# Mutations in a helical minibinder against a winged helix-turn-helix protein

A tyrosine projects from a helix of the target, a winged helix-turn-helix domain-containing protein from Bacillota, offering a ring to pack against and a hydroxyl for hydrogen bonds. A 72-residue minibinder meets it with two helices. All structures and binding effects described here are computed, and none has been measured.

Target sequence: MRTIQDILKIDDHYQLDINRQLLLKNGFSIGLSRIECRILYYLALHLGRPVPSEQIVAYVWGDESYISKQSLYVYINRVRKHLEDDPKHPKHLLTIHGFGYILALHGTAEGS

Starting binder: MTEEQKEMVEAIENAFYISIYNLEEKVYKKYKKEGGGLSEKEYKLFFKFLKEIKATFHDKMEELEKKLDELN

Backbone model:
Amino acid sequence: MRTIQDILKIDDHYQLDINRQLLLKNGFSIGLSRIECRILYYLALHLGRPVPSEQIVAYVWGDESYISKQSLYVYINRVRKHLEDDPKHPKHLLTIHGFGYILALHGTAEGS
Amino acid sequence: MTEEQKEMVEAIENAFYISIYNLEEKVYKKYKKEGGGLSEKEYKLFFKFLKEIKATFHDKMEELEKKLDELN
């Protein structure tokens, strides 16, 4: 099935083409792996709100997955490489220690 | 880079970030421990150190990848 509605518009500068696994960042296309795309998509659905690590794992790998939080962190850093202007100092995809992650695209995320 | 080189780079990155996650979680848990553990000042110092280690690792991995490309 082909639909033009498979593109998630996060804001004016960031869009996610789920079917093509492309991050559209300020008009540039960046290829994502399947897992990277699913993580970013789910966080974008919750834009600006913290998401528990367990919830991300369940969405991306399924409810019966035993994917560890350590493994999730590896993938988070891979997403940061594509998303962040400086992956060493992330400003959009932030860790909320002891809880999970938050995606913020218009400024500093709030640590809730 | 060749596929073999990419696999090794990925293996190094995976091992590193798994270890860093565990260390960051341990520092955080010791800070949250009621009745004692790390002070806020100590917590910030350990976290700053780990952030510096991650930044250094990133730069070294970029250097490694560049050198690997030069061999091809």

That tyrosine is the target's Tyr73. The binder's first helix lies along the target helix from Lys69 to Lys81 and reaches the loop bearing His97 and Gly98. Its second helix also meets target Tyr73 and His97, along with Pro87 and Lys88 in another loop. Every mutation is in the binder, and each design is compared with its parent, the best design so far.

## Tyr17 to Arg

Tyr17, in the first helix, rests against target Tyr73, Val74 and Asn77. With arginine here, predicted affinity is far lower. No reliable pose emerges, probably because a flexible, charged chain replaces a flat ring poorly on this partly nonpolar patch.

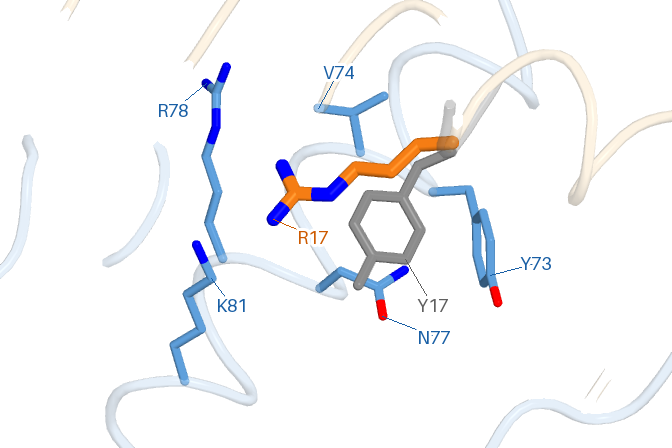
Tyr17 to Arg on the parent's pose, with the old side chain gray, the new one orange, and target Tyr73, Val74, Asn77, Arg78 and Lys81 blue. Dashes in these pictures mark polar contacts in a single prediction; the discussion ignores those that don't recur across predictions.

## Glu13 to Tyr and Phe47 to Leu

Glu13 forms a salt bridge with target Lys81, while Phe47, in the second helix, leans on target His97. The design ranks far lower and cannot be placed with confidence. Losing the charge pair is a plausible cause, but neither mutation is tested alone.

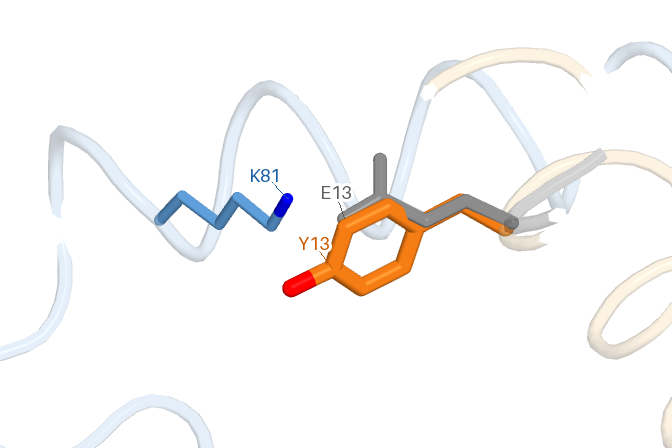
Glu13 to Tyr on the parent's pose, beside target Lys81.

## His58 to Met

His58, in the second helix, lies against target Pro87 and Lys88. Methionine is expected to enhance affinity greatly, and this design becomes the parent. Met58 touches the same residues, and binder Glu25 gains a hydrogen bond to the backbone of target Gly98. A pliable, nonpolar chain may fit the proline ring and lysine stem better than histidine does.

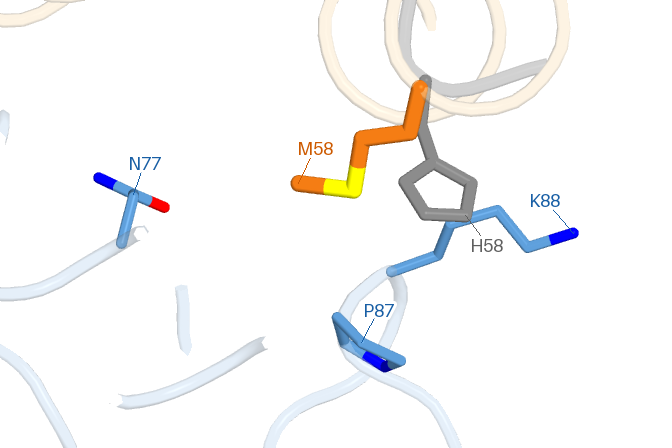
His58 to Met, with target Asn77, Pro87 and Lys88.

## Tyr17 to Asn

Asparagine replaces the ring that spans target Tyr73, Val74 and Asn77. Predicted affinity is lower. Asn17 retains packing only with Tyr73, which suggests it is too small to cover the patch.

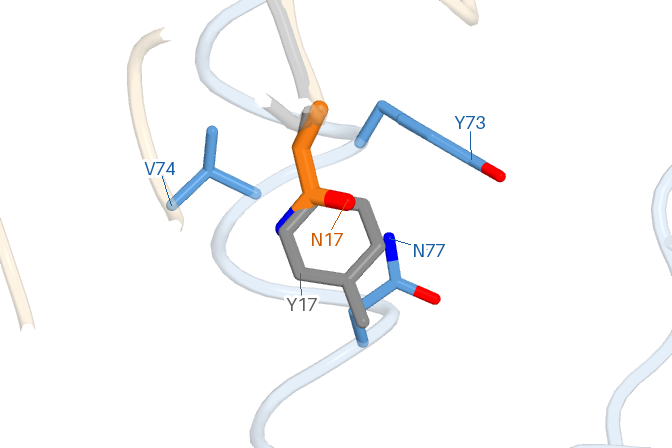
Tyr17 to Asn, with target Tyr73, Val74 and Asn77.

## Glu24 to Tyr and Glu65 to Ile

Glu24, in the first helix, sits against target His97, and Glu65, in the second, grazes target Lys81. Together the mutations are expected to hurt badly. The model finds no dependable pose. Tyrosine may crowd His97, or removing acids may weaken attraction to this basic site.

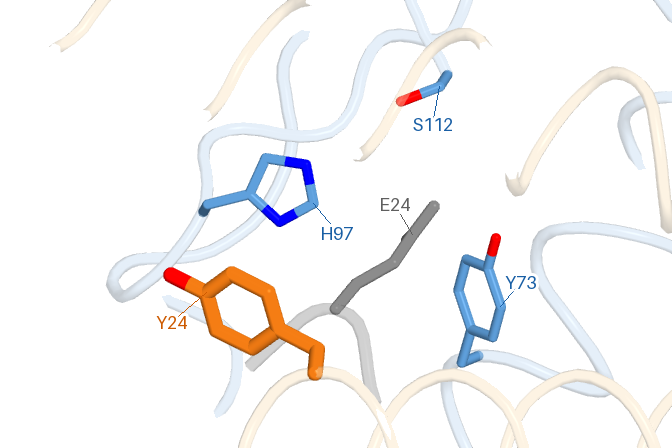
Glu24 to Tyr on the parent's pose, near target Tyr73, His97 and Ser112.

## Glu25 to Pro and Phe47 to Ile

Glu25 hydrogen-bonds to the target's Gly98 backbone, and Phe47 touches neighboring His97. This design is far less likely to bind, by the model, and its placement is uncertain. Proline could distort the first helix as well as remove that bond, though isoleucine may contribute.

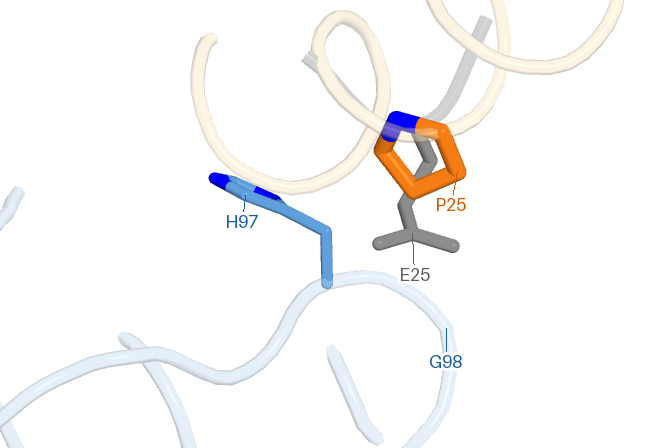
Glu25 to Pro on the parent's pose, beside target His97 and Gly98.

## Tyr28 to Glu and Glu65 to Gln

Tyr28, in the first helix, covers target His97 and Gly98, whereas Glu65 only brushes target Lys81. Predicted affinity is much lower, with no trustworthy pose. Stripping the ring from the loop seems a likely cause, but the two effects cannot be separated.

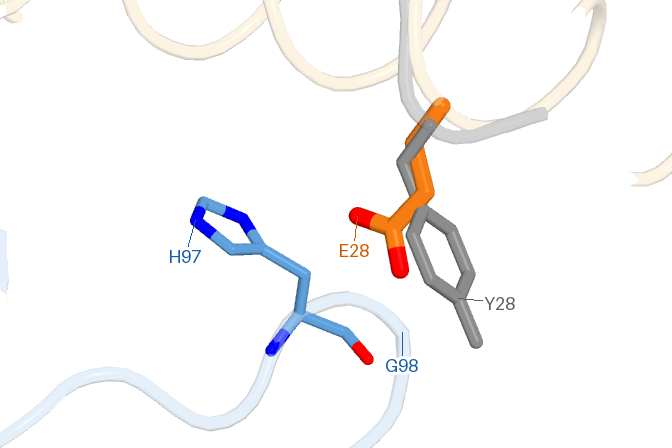
Tyr28 to Glu on the parent's pose, with target His97 and Gly98.

## Asn14 to Ala

From the first helix, Asn14 hydrogen-bonds to target Arg78. Alanine is expected to reduce affinity sharply. The binder has no well-defined placement, and since a methyl group cannot accept that bond, the polar contact appears important.

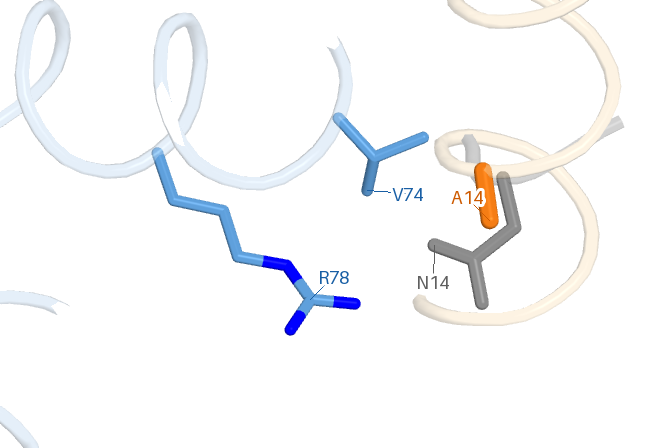
Asn14 to Ala on the parent's pose, near target Val74 and Arg78.

## Glu25 to Phe

This mutation changes only Glu25, the partner of the target's Gly98 backbone. The design ranks far lower and yields no convincing complex. Phenylalanine cannot make the hydrogen bond, and its bulk may sit poorly against the loop.

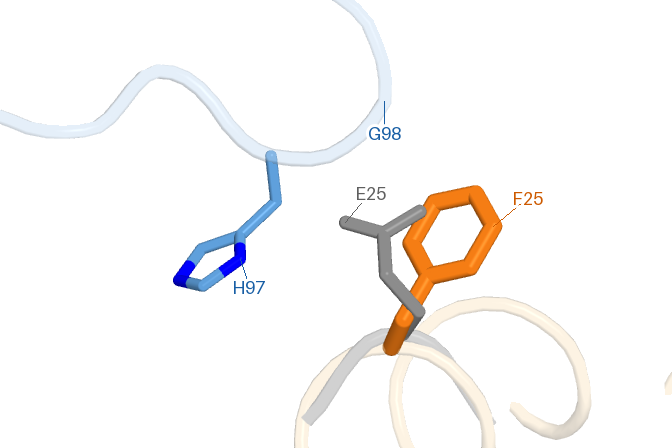
Glu25 to Phe on the parent's pose, with target His97 and Gly98.

## Ile18 to Phe

Ile18, in the first helix, contacts target Gln70. Predicted affinity is about the same with phenylalanine, so the parent keeps isoleucine. The ring rests on the same glutamine, suggesting room for extra bulk but little reward for it.

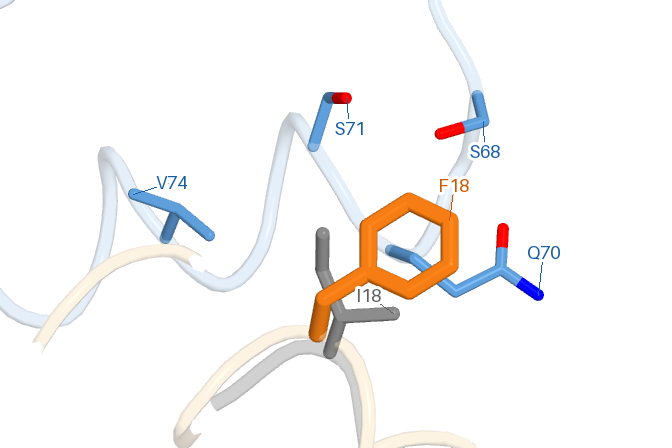
Ile18 to Phe, with target Ser68, Gln70, Ser71 and Val74.

## Phe47 to Ala

Alanine removes the ring that lies against target His97. The design ranks about level with the parent and is not carried forward. Ala47 has no lasting target contact, while binder Glu24 gains a hydrogen bond to target Tyr73. The ring may contribute little, or the new bond may offset its loss.

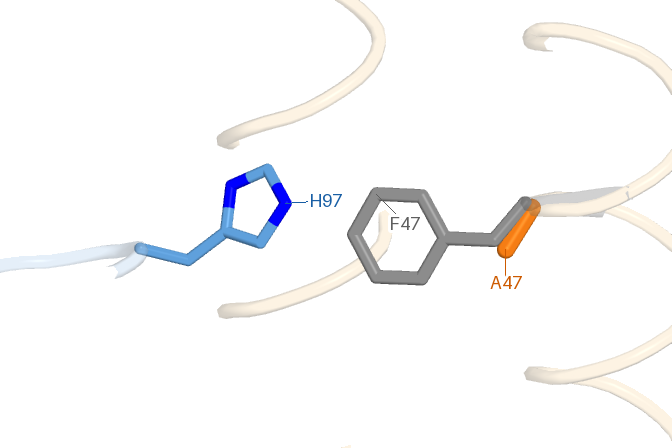
Phe47 to Ala, beside target His97.

## Asn22 to Ser

Asn22, in the first helix, both packs against and hydrogen-bonds to target Gln70. Serine is expected to hurt greatly. It keeps the bond but loses the packing, and binder Glu25 loses its bond to target Gly98. The shorter side chain may let the helix shift.

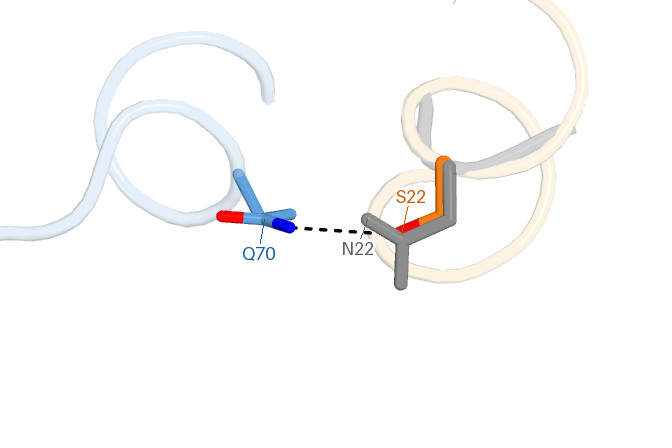
Asn22 to Ser, beside target Gln70.

## Phe47 to Tyr and Glu65 to Gln

Phe47 meets target His97, and Glu65 lies just within reach of target Lys81. By the model, this pair makes binding far less likely. With no credible pose, contacts cannot show whether the added hydroxyl or the lost charge is responsible.

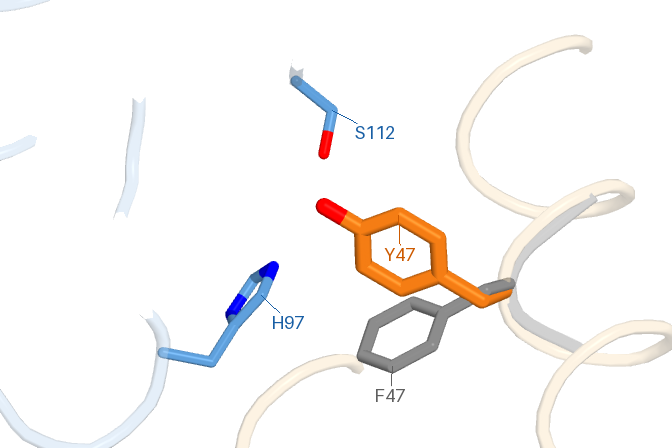
Phe47 to Tyr on the parent's pose, near target His97 and Ser112.

## Phe47 to Met

Here methionine takes the place of the ring beside target His97. Predicted affinity is higher, and Met47 joins Met58 in the parent. It packs against the same histidine, so the contacts do not explain the gain, although a flexible chain may settle there more easily.

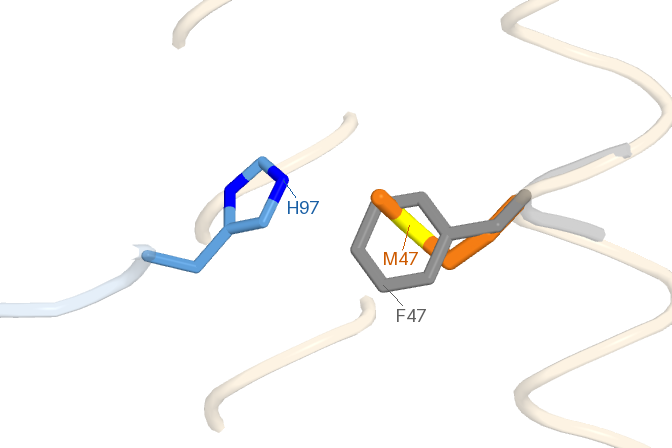
Phe47 to Met, beside target His97.

## Ile20 to Met and Lys51 to Asp

Ile20, in the first helix, grazes target Tyr73, while Lys51, in the second, skims target Lys88, His89 and Gly111. The pair is expected to help, and both mutations are carried forward. Met20 still only grazes Tyr73, and Asp51 lightly touches target Ser112. Binder Glu24 trades its packing on target His97 for hydrogen bonds to that residue and Tyr73. Those bonds, or less repulsion near Lys88, could explain the gain, but neither mutation can be credited alone.

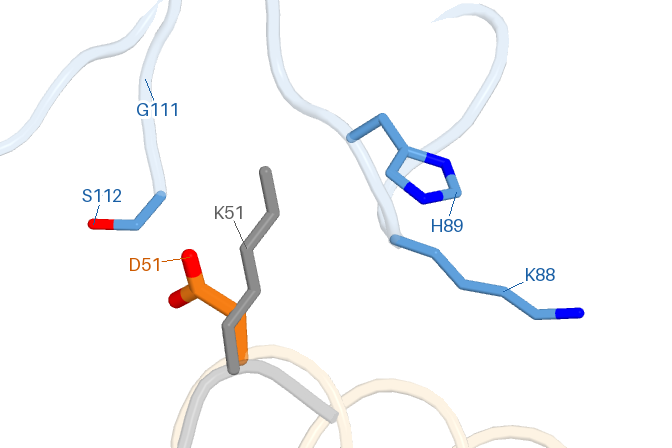
Lys51 to Asp, with target Lys88, His89, Gly111 and Ser112.

## Asn22 to Asp and Glu24 to Asp

Asn22 engages target Gln70, and Glu24 now hydrogen-bonds to target Tyr73 and His97. Predicted affinity hardly moves, and the parent stays. Asp22, close to asparagine in shape, preserves both the bond and the packing with Gln70. Asp24 loses its hydrogen bonds and rests on His97, so those bonds may be dispensable, unless Asp22 compensates.

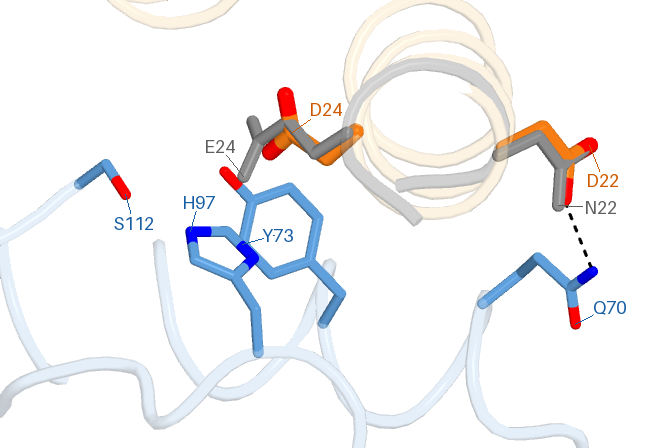
Glu24 to Asp and Asn22 to Asp, with target Gln70, Tyr73, His97 and Ser112.

## Tyr17 to Phe

This mutation removes the hydroxyl from the ring lying on target Tyr73, Val74 and Asn77. The design ranks about the same, and Tyr17 is retained. Phe17 keeps that packing. Taken with the arginine and asparagine designs, this suggests that the ring is what matters.

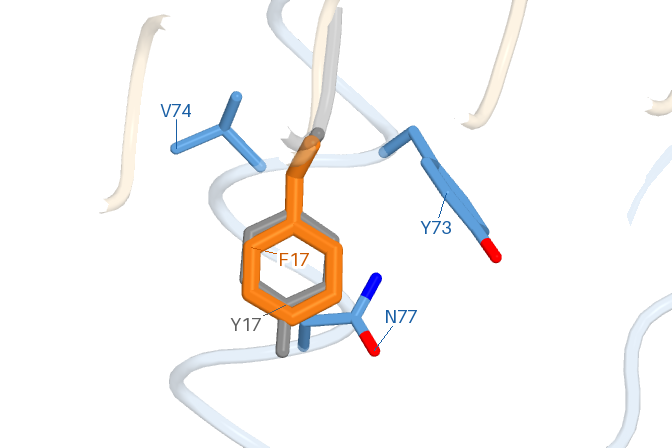
Tyr17 to Phe, with target Tyr73, Val74 and Asn77.

## Glu24 to Val

Valine replaces the glutamate that hydrogen-bonds to target Tyr73 and His97. It is expected to reduce affinity severely, and no reliable pose remains. Since the Asp24 design is tolerated without those bonds, the cause may instead be the lost charge or valine's poorer fit in a helix.

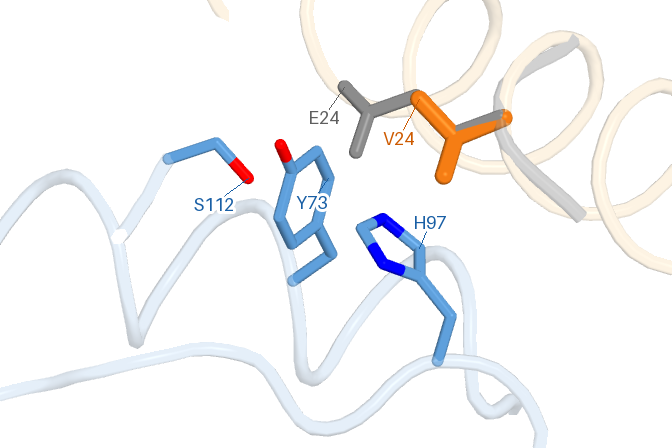
Glu24 to Val on the parent's pose, near target Tyr73, His97 and Ser112.

## Ile20 to Met, Phe47 to Met, Lys51 to Asp and His58 to Met

The best design overall carries these four mutations and ranks far higher than the start. Its interface is confidently predicted and also includes a salt bridge from binder Glu10 to target Arg78.

Final binder: MTEEQKEMVEAIENAFYISMYNLEEKVYKKYKKEGGGLSEKEYKLFMKFLDEIKATFMDKMEELEKKLDELN

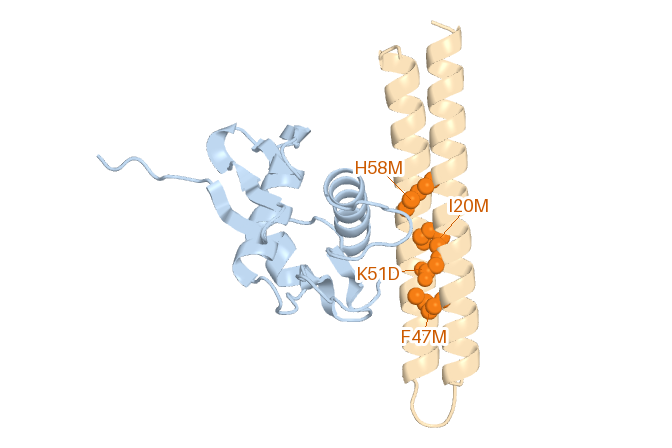
The final complex, with the target pale blue, the binder pale orange and the side chains that differ from the start as orange spheres.

## What this target wants from a binder

Along the binder's first helix, the predictions favor an aromatic ring at position 17 over target Tyr73, Val74 and Asn77, a hydrogen-bond acceptor at 14 for target Arg78, and an asparagine-sized polar group at 22 for target Gln70. Beside the target's His97 and Gly98, they favor acids at 24 and 25. Binder Glu13 and Tyr28 look worth keeping, although each is changed only in a pair. Binder Tyr21, Lys54, Ala55 and Asp59 make contacts in both the starting and final designs but remain untested.

On the second helix, the predictions favor methionine at 58 against target Pro87 and Lys88 and, less strongly, at 47 against target His97. Asp51 is favored together with Met20. The changes to avoid, by the model, are arginine or asparagine at 17, shortened side chains at 14 or 22, and nonpolar replacements for the acids at 24 and 25.